The binder covers a stretch of β-sheet and its neighbouring loops on bacterial small ribosomal subunit protein bS6. This surface mixes aliphatic and aromatic side chains with polar and charged ones. The binder is a nanobody, whose recognition loops are called CDRs. All structures and binding effects here come from computation rather than measurement, so they may be mistaken.

Target sequence: MAGEVRDYEMVYILRPDLDEEGRRAKIAKVQQIIESEEGTVQTTDEWGTRILAYEIDHFREGYYVLVTFALPADRVRKVEERLAMDDALLRYQTVRVSKN

Starting nanobody: EVQLLESGGGEVQPGGSLRLSCAASGFILSDFYMSWYRQAPGKQREWVSIIDSDGSISYAESVKGRFTISRDNAKNTLYLQMSSLRAEDTAVYYCARVYNLFGRYEPPVPAYWGQGTLVTVKP

This is the structural model for those sequences.
């Protein structure tokens, strides 16, 4: 039950001052973190630059990305802890998706 | 596909009541933060209410005490019970699936919208 593989969505916000190469590298790093915790990335949808609800680290905008993935449920915290260490990610939220 | 379908709008006298419904398909409604928004003619769309996945609820100040958000998980349906309606409540009302990236007291980030249902409060 705790280690059962579940489907998730995560929205995360990248710093807007990354160039295209840097942005691609961070999106790939998020996928790598998920996969290193025994997850499988299903889709990555780039929503693009949007205004933040409030200023974060002097930025008023951020680059929004939606990723969907499968992951053992007890690994979600570890993934989020590793994401929290990256200064390029301003915010993120993970939601479990029920199939039923 | 994620789909949201609002219904229950119509014309009503001041002080009257209406109940709006939002039928969700393609996802389980109770897994997500859900919101009502409205858009009056010539104005920007504004947030009205939110219910989160654990059942916690918040309202815009302009509707507190008059509107009640709820859901029926068995029917996968979100509701907005509106009472003591005023002319300024005239708007198209939208159901939305949202993310809470900035905390409970900030506007949510809408990801999916319904097509809306019109509420007209006669002068």
């Amino acid at each position: 039950m705790a280690g059962e593989v579940r489907d998730y969505e995560m929205v995360y916000i990248l710093r807007p001052d990354l160039d295209e190469e840097g942005r691609r590298a961070k999106i790939a790093k998020v996928q790598q973190i998920i996969e290193s915790e025994e997850g499988t990335v299903q889709t990555t949808d780039e929503w693009g630059t949007r205004i933040l609800a409030y200023e974060i680290d002097h930025f008023r905008e951020g680059y929004y990305v939606l990723v969907t993935f499968a992951l053992p449920a007890d690994r979600v915290r570890k993934v989020e802890e590793r994401l929290a260490m990256d200064d390029a990610l301003l915010r993120y939220q993970t939601v479990r998706v029920s199939k039923n | 596909e994620v789909q949201l379908l609002e219904s229950g709008g119509g014309e009503v006298q001041p002080g009257g009541s209406l109940r709006l419904s939002c039928a969700a398909s393609g996802f389980i409604l109770s897994d997500f933060y859900m919101s009502w928004y409205r858009q009056a003619p010539g104005k920007q769309r504004e947030w009205v209410s939110i219910i989160d996945s654990d059942g916690s609820i918040s309202y815009a100040e302009s509707v507190k005490g008059r509107f009640t958000i709820s859901r029926d998980n068995a029917k996968n349906t979100l509701y907005l019970q509106m009472s003591s309606l005023r002319a300024e409540d005239t708007a198209v009302y939208y159901c939305a699936r949202v993310y809470n990236l900035f905390g409970r007291y900030e506007p949510p980030v809408p990801a999916y919208w319904g097509q809306g249902t019109l509420v007209t409060v006669k002068p």

Numbering runs sequentially along each chain, with no antibody scheme. Substitutions are always in the binder, and each design is made from and compared with the template, the best design so far.

Problem: What does L101N, in CDR3, do to the starting nanobody?

Solution: It is expected to hurt binding. Asparagine puts a polar amide in place of a similarly sized hydrocarbon, so lost hydrophobicity is a possible cause. Neither version can be placed reliably on the target, leaving no contacts to check this against. L101 stays.

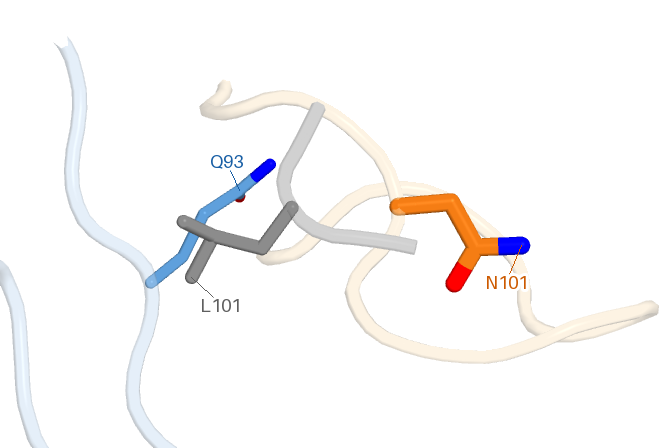
L101N near target Q93, with the old binder laid onto the new pose, the old side chain gray, the new one orange and target residues blue. Here and below, any dashes link polar atoms that lie close in one sampled model; the text goes by what most predictions agree on, which may be fewer bonds.

Problem: How does F32G/V109Y, spanning CDR1 and CDR3, compare with the template?

Solution: Computed binding goes down. Glycine removes a ring and loosens the backbone, while tyrosine needs much more room than valine. The binding geometry is uncertain and either change could be responsible, so neither is kept.

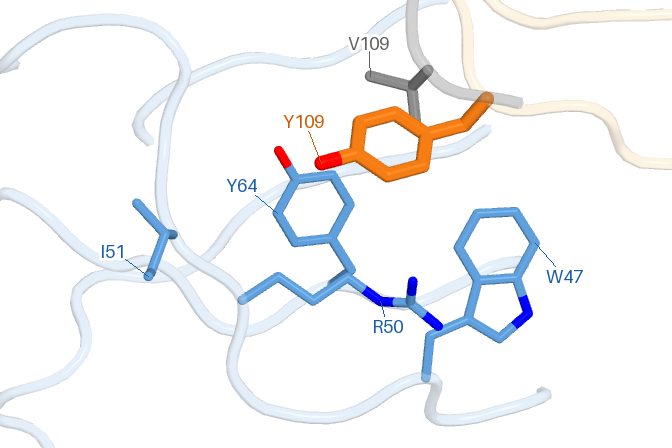
V109Y with target W47, R50, I51 and Y64.

Problem: What follows from F102L/V109I, which keeps both CDR3 positions hydrophobic?

Solution: This design is expected to be a weaker binder and is set aside. Position 102 loses its flat ring and position 109 gains a carbon. Shape may matter as well as hydrophobicity, although no dependable contacts show how.

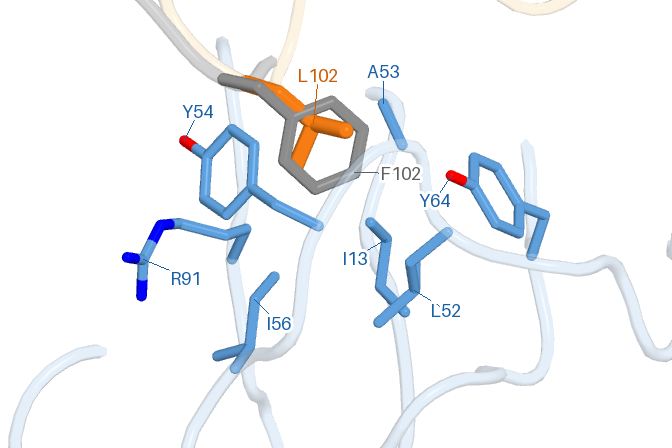
F102L among target I13, L52, A53, Y54, I56, Y64 and R91.

Problem: What happens when L101W/F102L shifts the aromatic side chain one place along CDR3?

Solution: The pair is predicted to diminish binding, and the template stands. A bulky indole at 101 apparently does not make up for the ring removed at 102, or brings a cost of its own. The structures are too uncertain to say which.

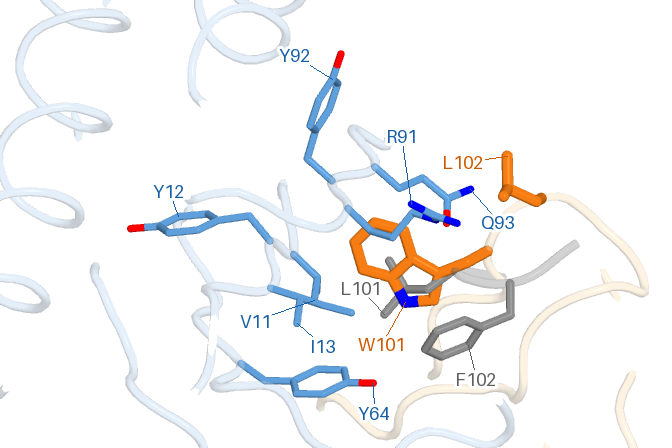
L101W/F102L with target V11, Y12, I13, Y64, R91, Y92 and Q93.

Problem: How does CDR3 respond to N100G/L101I?

Solution: Computed binding falls, so both are dropped. Glycine adds backbone freedom, and isoleucine branches closer to the backbone than leucine does. Either might alter the loop's shape, but there is no trustworthy interface to inspect.

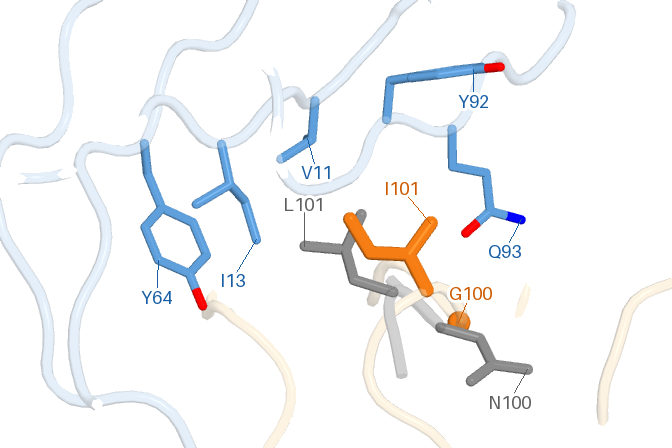
N100G/L101I with target V11, I13, Y64, Y92 and Q93.

Problem: What is the effect of putting a positive charge into CDR3 with F102R?

Solution: It is expected to hurt. Because this substitution comes alone, it shows a predicted preference for phenylalanine over flexible, charged arginine at 102. Without a settled pose, contacts cannot explain that preference. F102 stays.

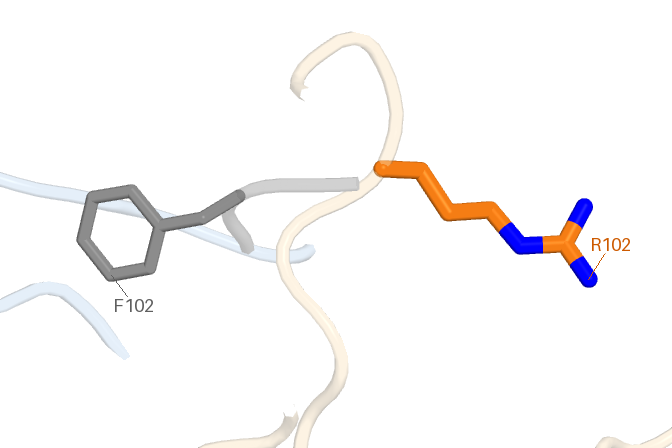
F102R with the old binder laid onto the new pose and no target residue close enough to draw.

Problem: Where does L101V/F102L rank against the template?

Solution: It is expected to be a weaker binder and is not carried forward. Both CDR3 side chains shrink while remaining nonpolar. They may offer too little surface for packing, an inference from chemistry alone.

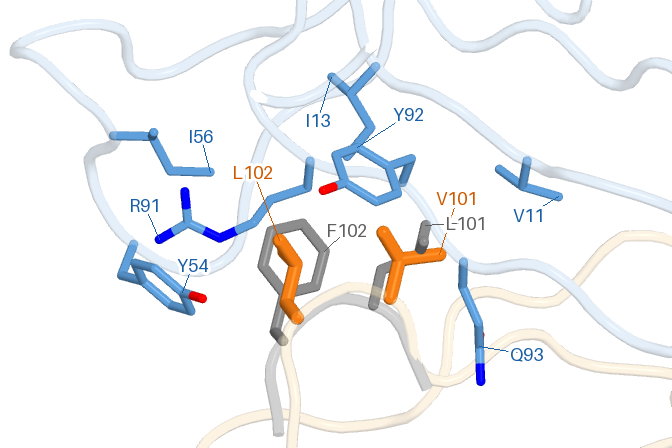
L101V/F102L with target V11, I13, Y54, I56, R91, Y92 and Q93.

Problem: What comes of D31Y/Y99V, which adds a ring to CDR1 and takes one from CDR3?

Solution: Computed binding drops, and the template is unchanged. The design loses a negative charge at 31 and considerable bulk at 99. Its position on the target is unresolved, and the two effects cannot be separated.

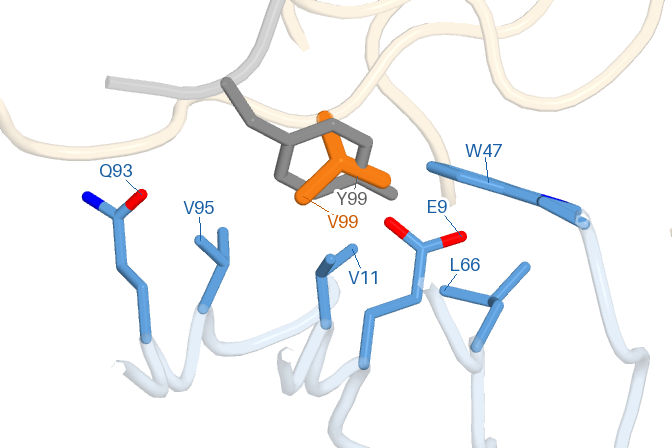
Y99V with target E9, V11, W47, L66, Q93 and V95.

Problem: How does L101F/F102D fare in CDR3?

Solution: It is predicted to diminish binding and is discarded. Aspartate is costly to remove from water, which would matter if 102 needs to be buried. No reliable contacts test that idea, and the larger side chain at 101 may also contribute.

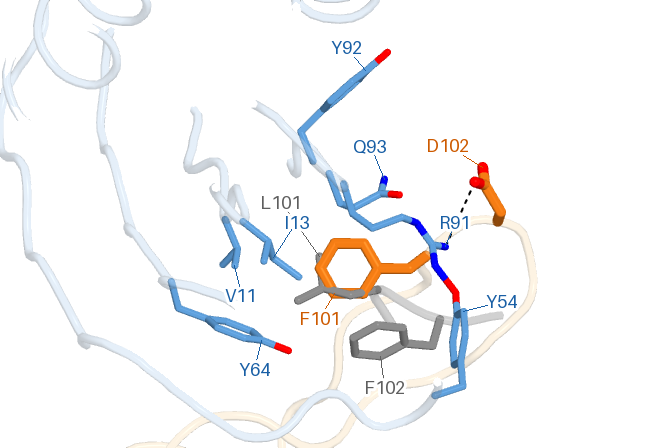
L101F/F102D with target V11, I13, Y54, Y64, R91, Y92 and Q93.

Problem: What does Y99F, the removal of a hydroxyl from CDR3, do?

Solution: It is predicted to boost binding greatly, and this design becomes the template. The nanobody with Y99 has no well-defined placement, whereas F99 settles against target E9, M10, V11, L66, Q93 and V95. Much of this patch of sheet is nonpolar. It plausibly suits a full aromatic ring but cannot accommodate the hydroxyl, which needs both space and a hydrogen-bond partner.

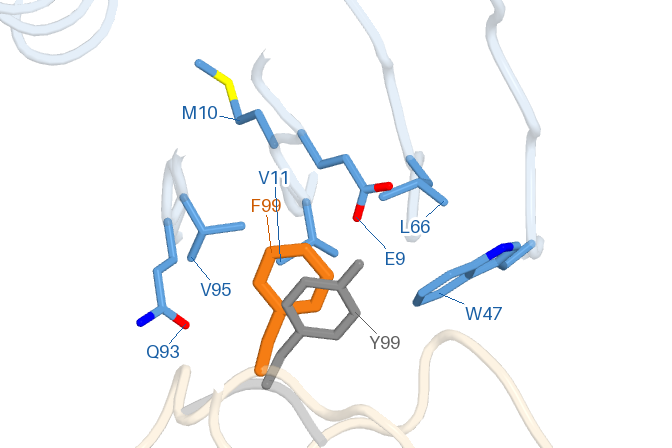
Y99F with target E9, M10, V11, W47, L66, Q93 and V95.

Problem: What happens with P110N, late in CDR3?

Solution: Computed binding goes down sharply. Binder P110 only grazes target W47, yet with asparagine the complex loses its defined arrangement. So small a contact hardly explains the loss; proline's constrained backbone may instead hold CDR3 in shape. P110 is retained.

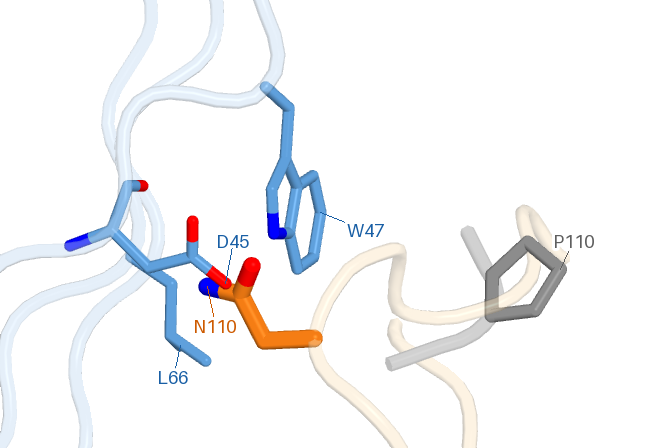
P110N laid onto the earlier design's pose, with target D45, W47 and L66.

Problem: How does F32L, in CDR1, compare with the template?

Solution: It is expected to help and is carried forward. Leucine rests against target V95, just as phenylalanine does. Elsewhere, binder I28 gains a backbone-to-backbone hydrogen bond with target S98, while the backbone of binder L101 loses its bond to target Q93. The smaller side chain may let CDR1 sit better while preserving the nonpolar contact.

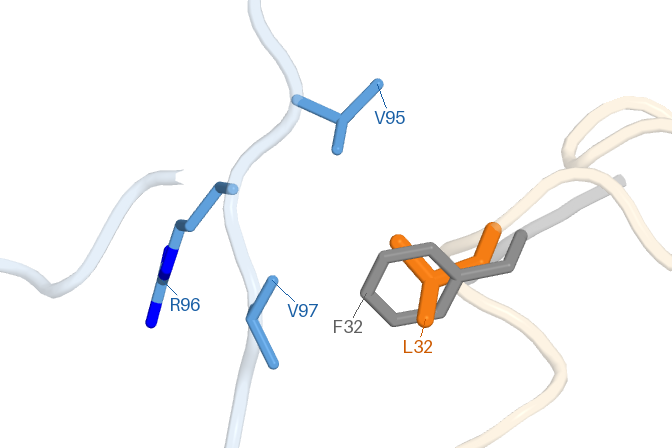
F32L beside target V95, R96 and V97.

Problem: What is the effect of F99Y/N100D in CDR3?

Solution: The design is expected to be a far weaker binder and is dropped. In the template, F99 lies on the sheet and the backbone of binder N100 hydrogen-bonds to target Q93; the variant has no reliable pose. The returning hydroxyl is a likely cause, given Y99F, but the new negative charge may add to the damage.

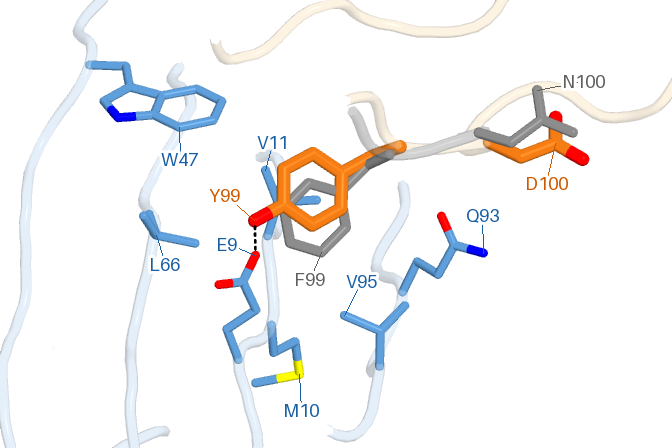
F99Y/N100D with target E9, M10, V11, W47, L66, Q93 and V95.

Problem: What does N100H do on its own?

Solution: It is predicted to diminish binding severely, so asparagine stays. The template's bond from this position to target Q93 uses the backbone, which histidine also has, yet the variant cannot be placed with confidence. Asparagine may support a local loop shape that the bulkier imidazole disturbs.

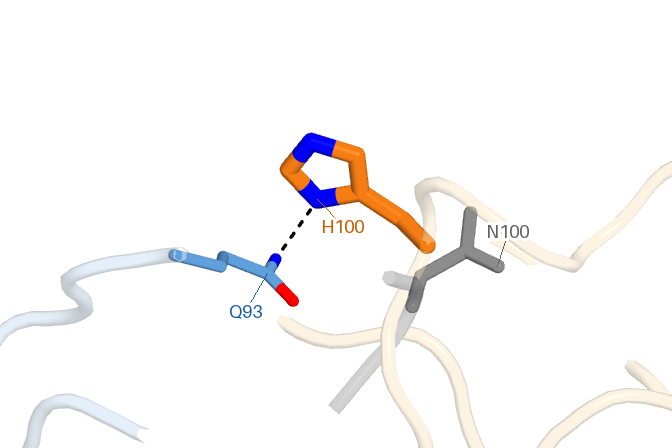
N100H beside target Q93.

Problem: How does the CDR3 charge reversal E106K affect binding?

Solution: Computed binding is essentially unchanged, and the template keeps E106. Glutamate and lysine both lie against target A53 and Y54. Those residues are uncharged, which may be why the sign of the charge matters little.

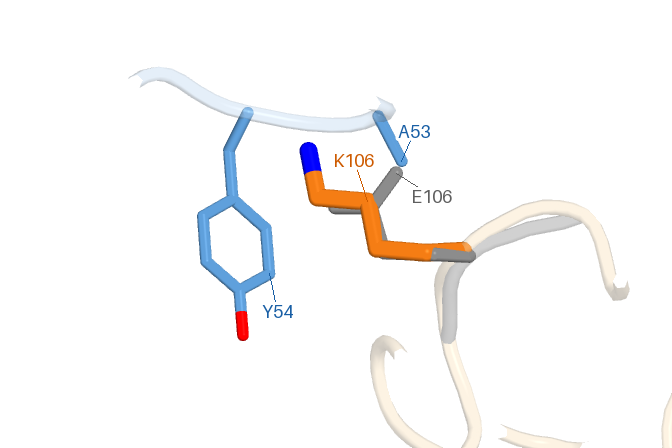
E106K beside target A53 and Y54.

Problem: What follows from Y33R in CDR1?

Solution: It is expected to hurt badly and is not kept. Binder Y33 hydrogen-bonds to target Q93, while the arginine design has no clear binding geometry. Arginine can also donate hydrogen bonds, but its charge and flexibility may make it a poor replacement for a rigid, neutral ring.

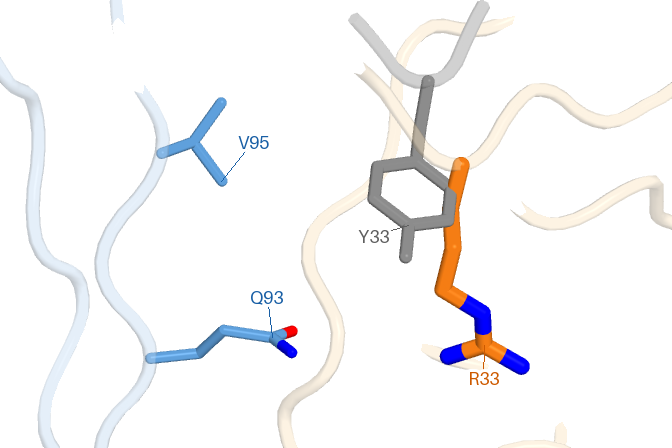
Y33R with target Q93 and V95.

Problem: How does F27Q/E106I fare, making CDR1 more polar and CDR3 less so?

Solution: Computed binding goes up, giving a new template. Binder F27 only skims the target loop from V97 to N100, whereas Q27 sits against target V97 and hydrogen-bonds to target E9. Binder I106 just brushes target A53, giving up the fuller contact of E106 with target A53 and Y54. Binder D31 also loses a hydrogen bond to target S98. The new amide-to-carboxylate bond is a plausible source of the gain, but neither substitution is tested alone.

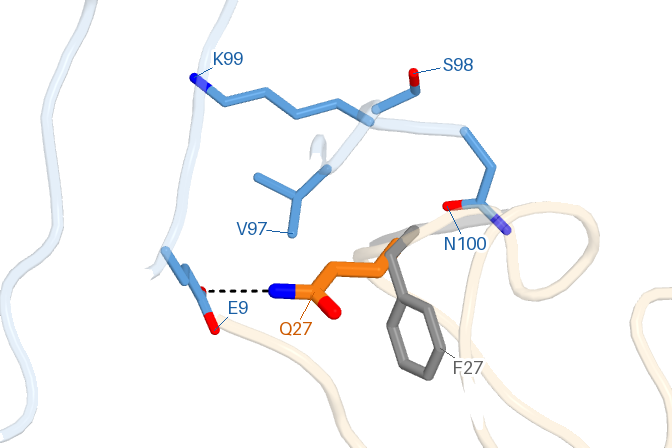
F27Q with target E9, V97, S98, K99 and N100.

Problem: What happens when I106E/P107A restores the glutamate and replaces the adjacent CDR3 proline?

Solution: This design is expected to be a stronger binder and becomes the template. The light touch on target A53 passes from binder I106 to A107; neither the old P107 nor the new E106 holds a consistent contact. Binder R104 now leans on target Y54. Removing proline may let the loop adjust, although the gain belongs to the pair.

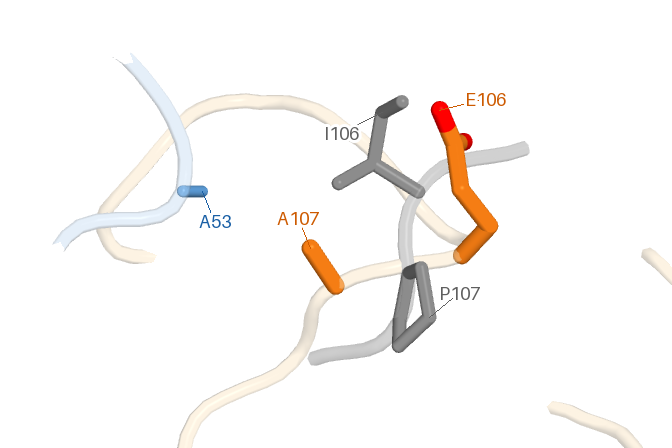
I106E/P107A near target A53, with the old binder laid onto the new pose.

The best design overall carries F27Q/F32L/Y99F/P107A and is expected to bind far more strongly than the starting nanobody, with a confidently modelled interface.

Final sequence: EVQLLESGGGEVQPGGSLRLSCAASGQILSDLYMSWYRQAPGKQREWVSIIDSDGSISYAESVKGRFTISRDNAKNTLYLQMSSLRAEDTAVYYCARVFNLFGRYEAPVPAYWGQGTLVTVKP

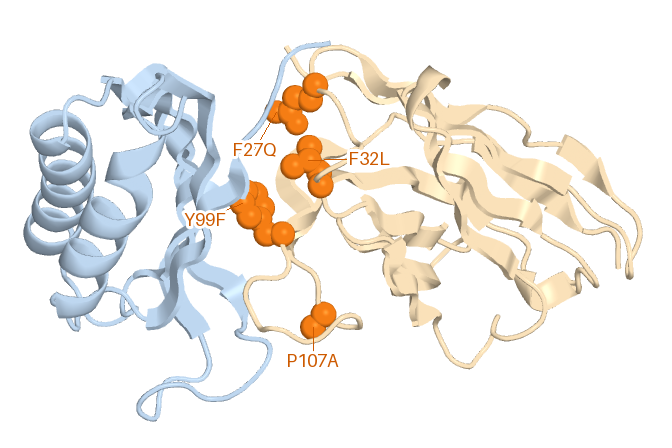
The final complex, with the target pale blue, the binder pale orange and side chains that differ from the start as orange spheres.

The predictions favor a hydrophobic CDR3 spread across the target's sheet. The clearest preference is for phenylalanine at binder 99, over target V11, L66 and V95. Leucine at 101 covers target V11, I13 and R91 to Q93, while phenylalanine at 102 meets target I13 and L52 to Y54, its backbone hydrogen-bonding to that tyrosine. The small nonpolar binder residues V109 and A111 rest on target W47.

Around this core, the predictions favor matched polar partners. Target E9 takes a salt bridge from binder R97 and hydrogen bonds from binder Q27 and Y112. In CDR1, the backbones of G26 and I28 bond to target N100 and S98 respectively, and leucine at 32 suits target V95 better than phenylalanine does. Binder 106 accepts either charge, and alanine at 107 is favored together with E106.

The predictions argue against a hydroxyl on the ring at binder 99, asparagine at 101 and charge at 102. They also favor keeping binder Y33, N100 and P110, where the tested replacements carry large computed costs despite modest direct contact with the target.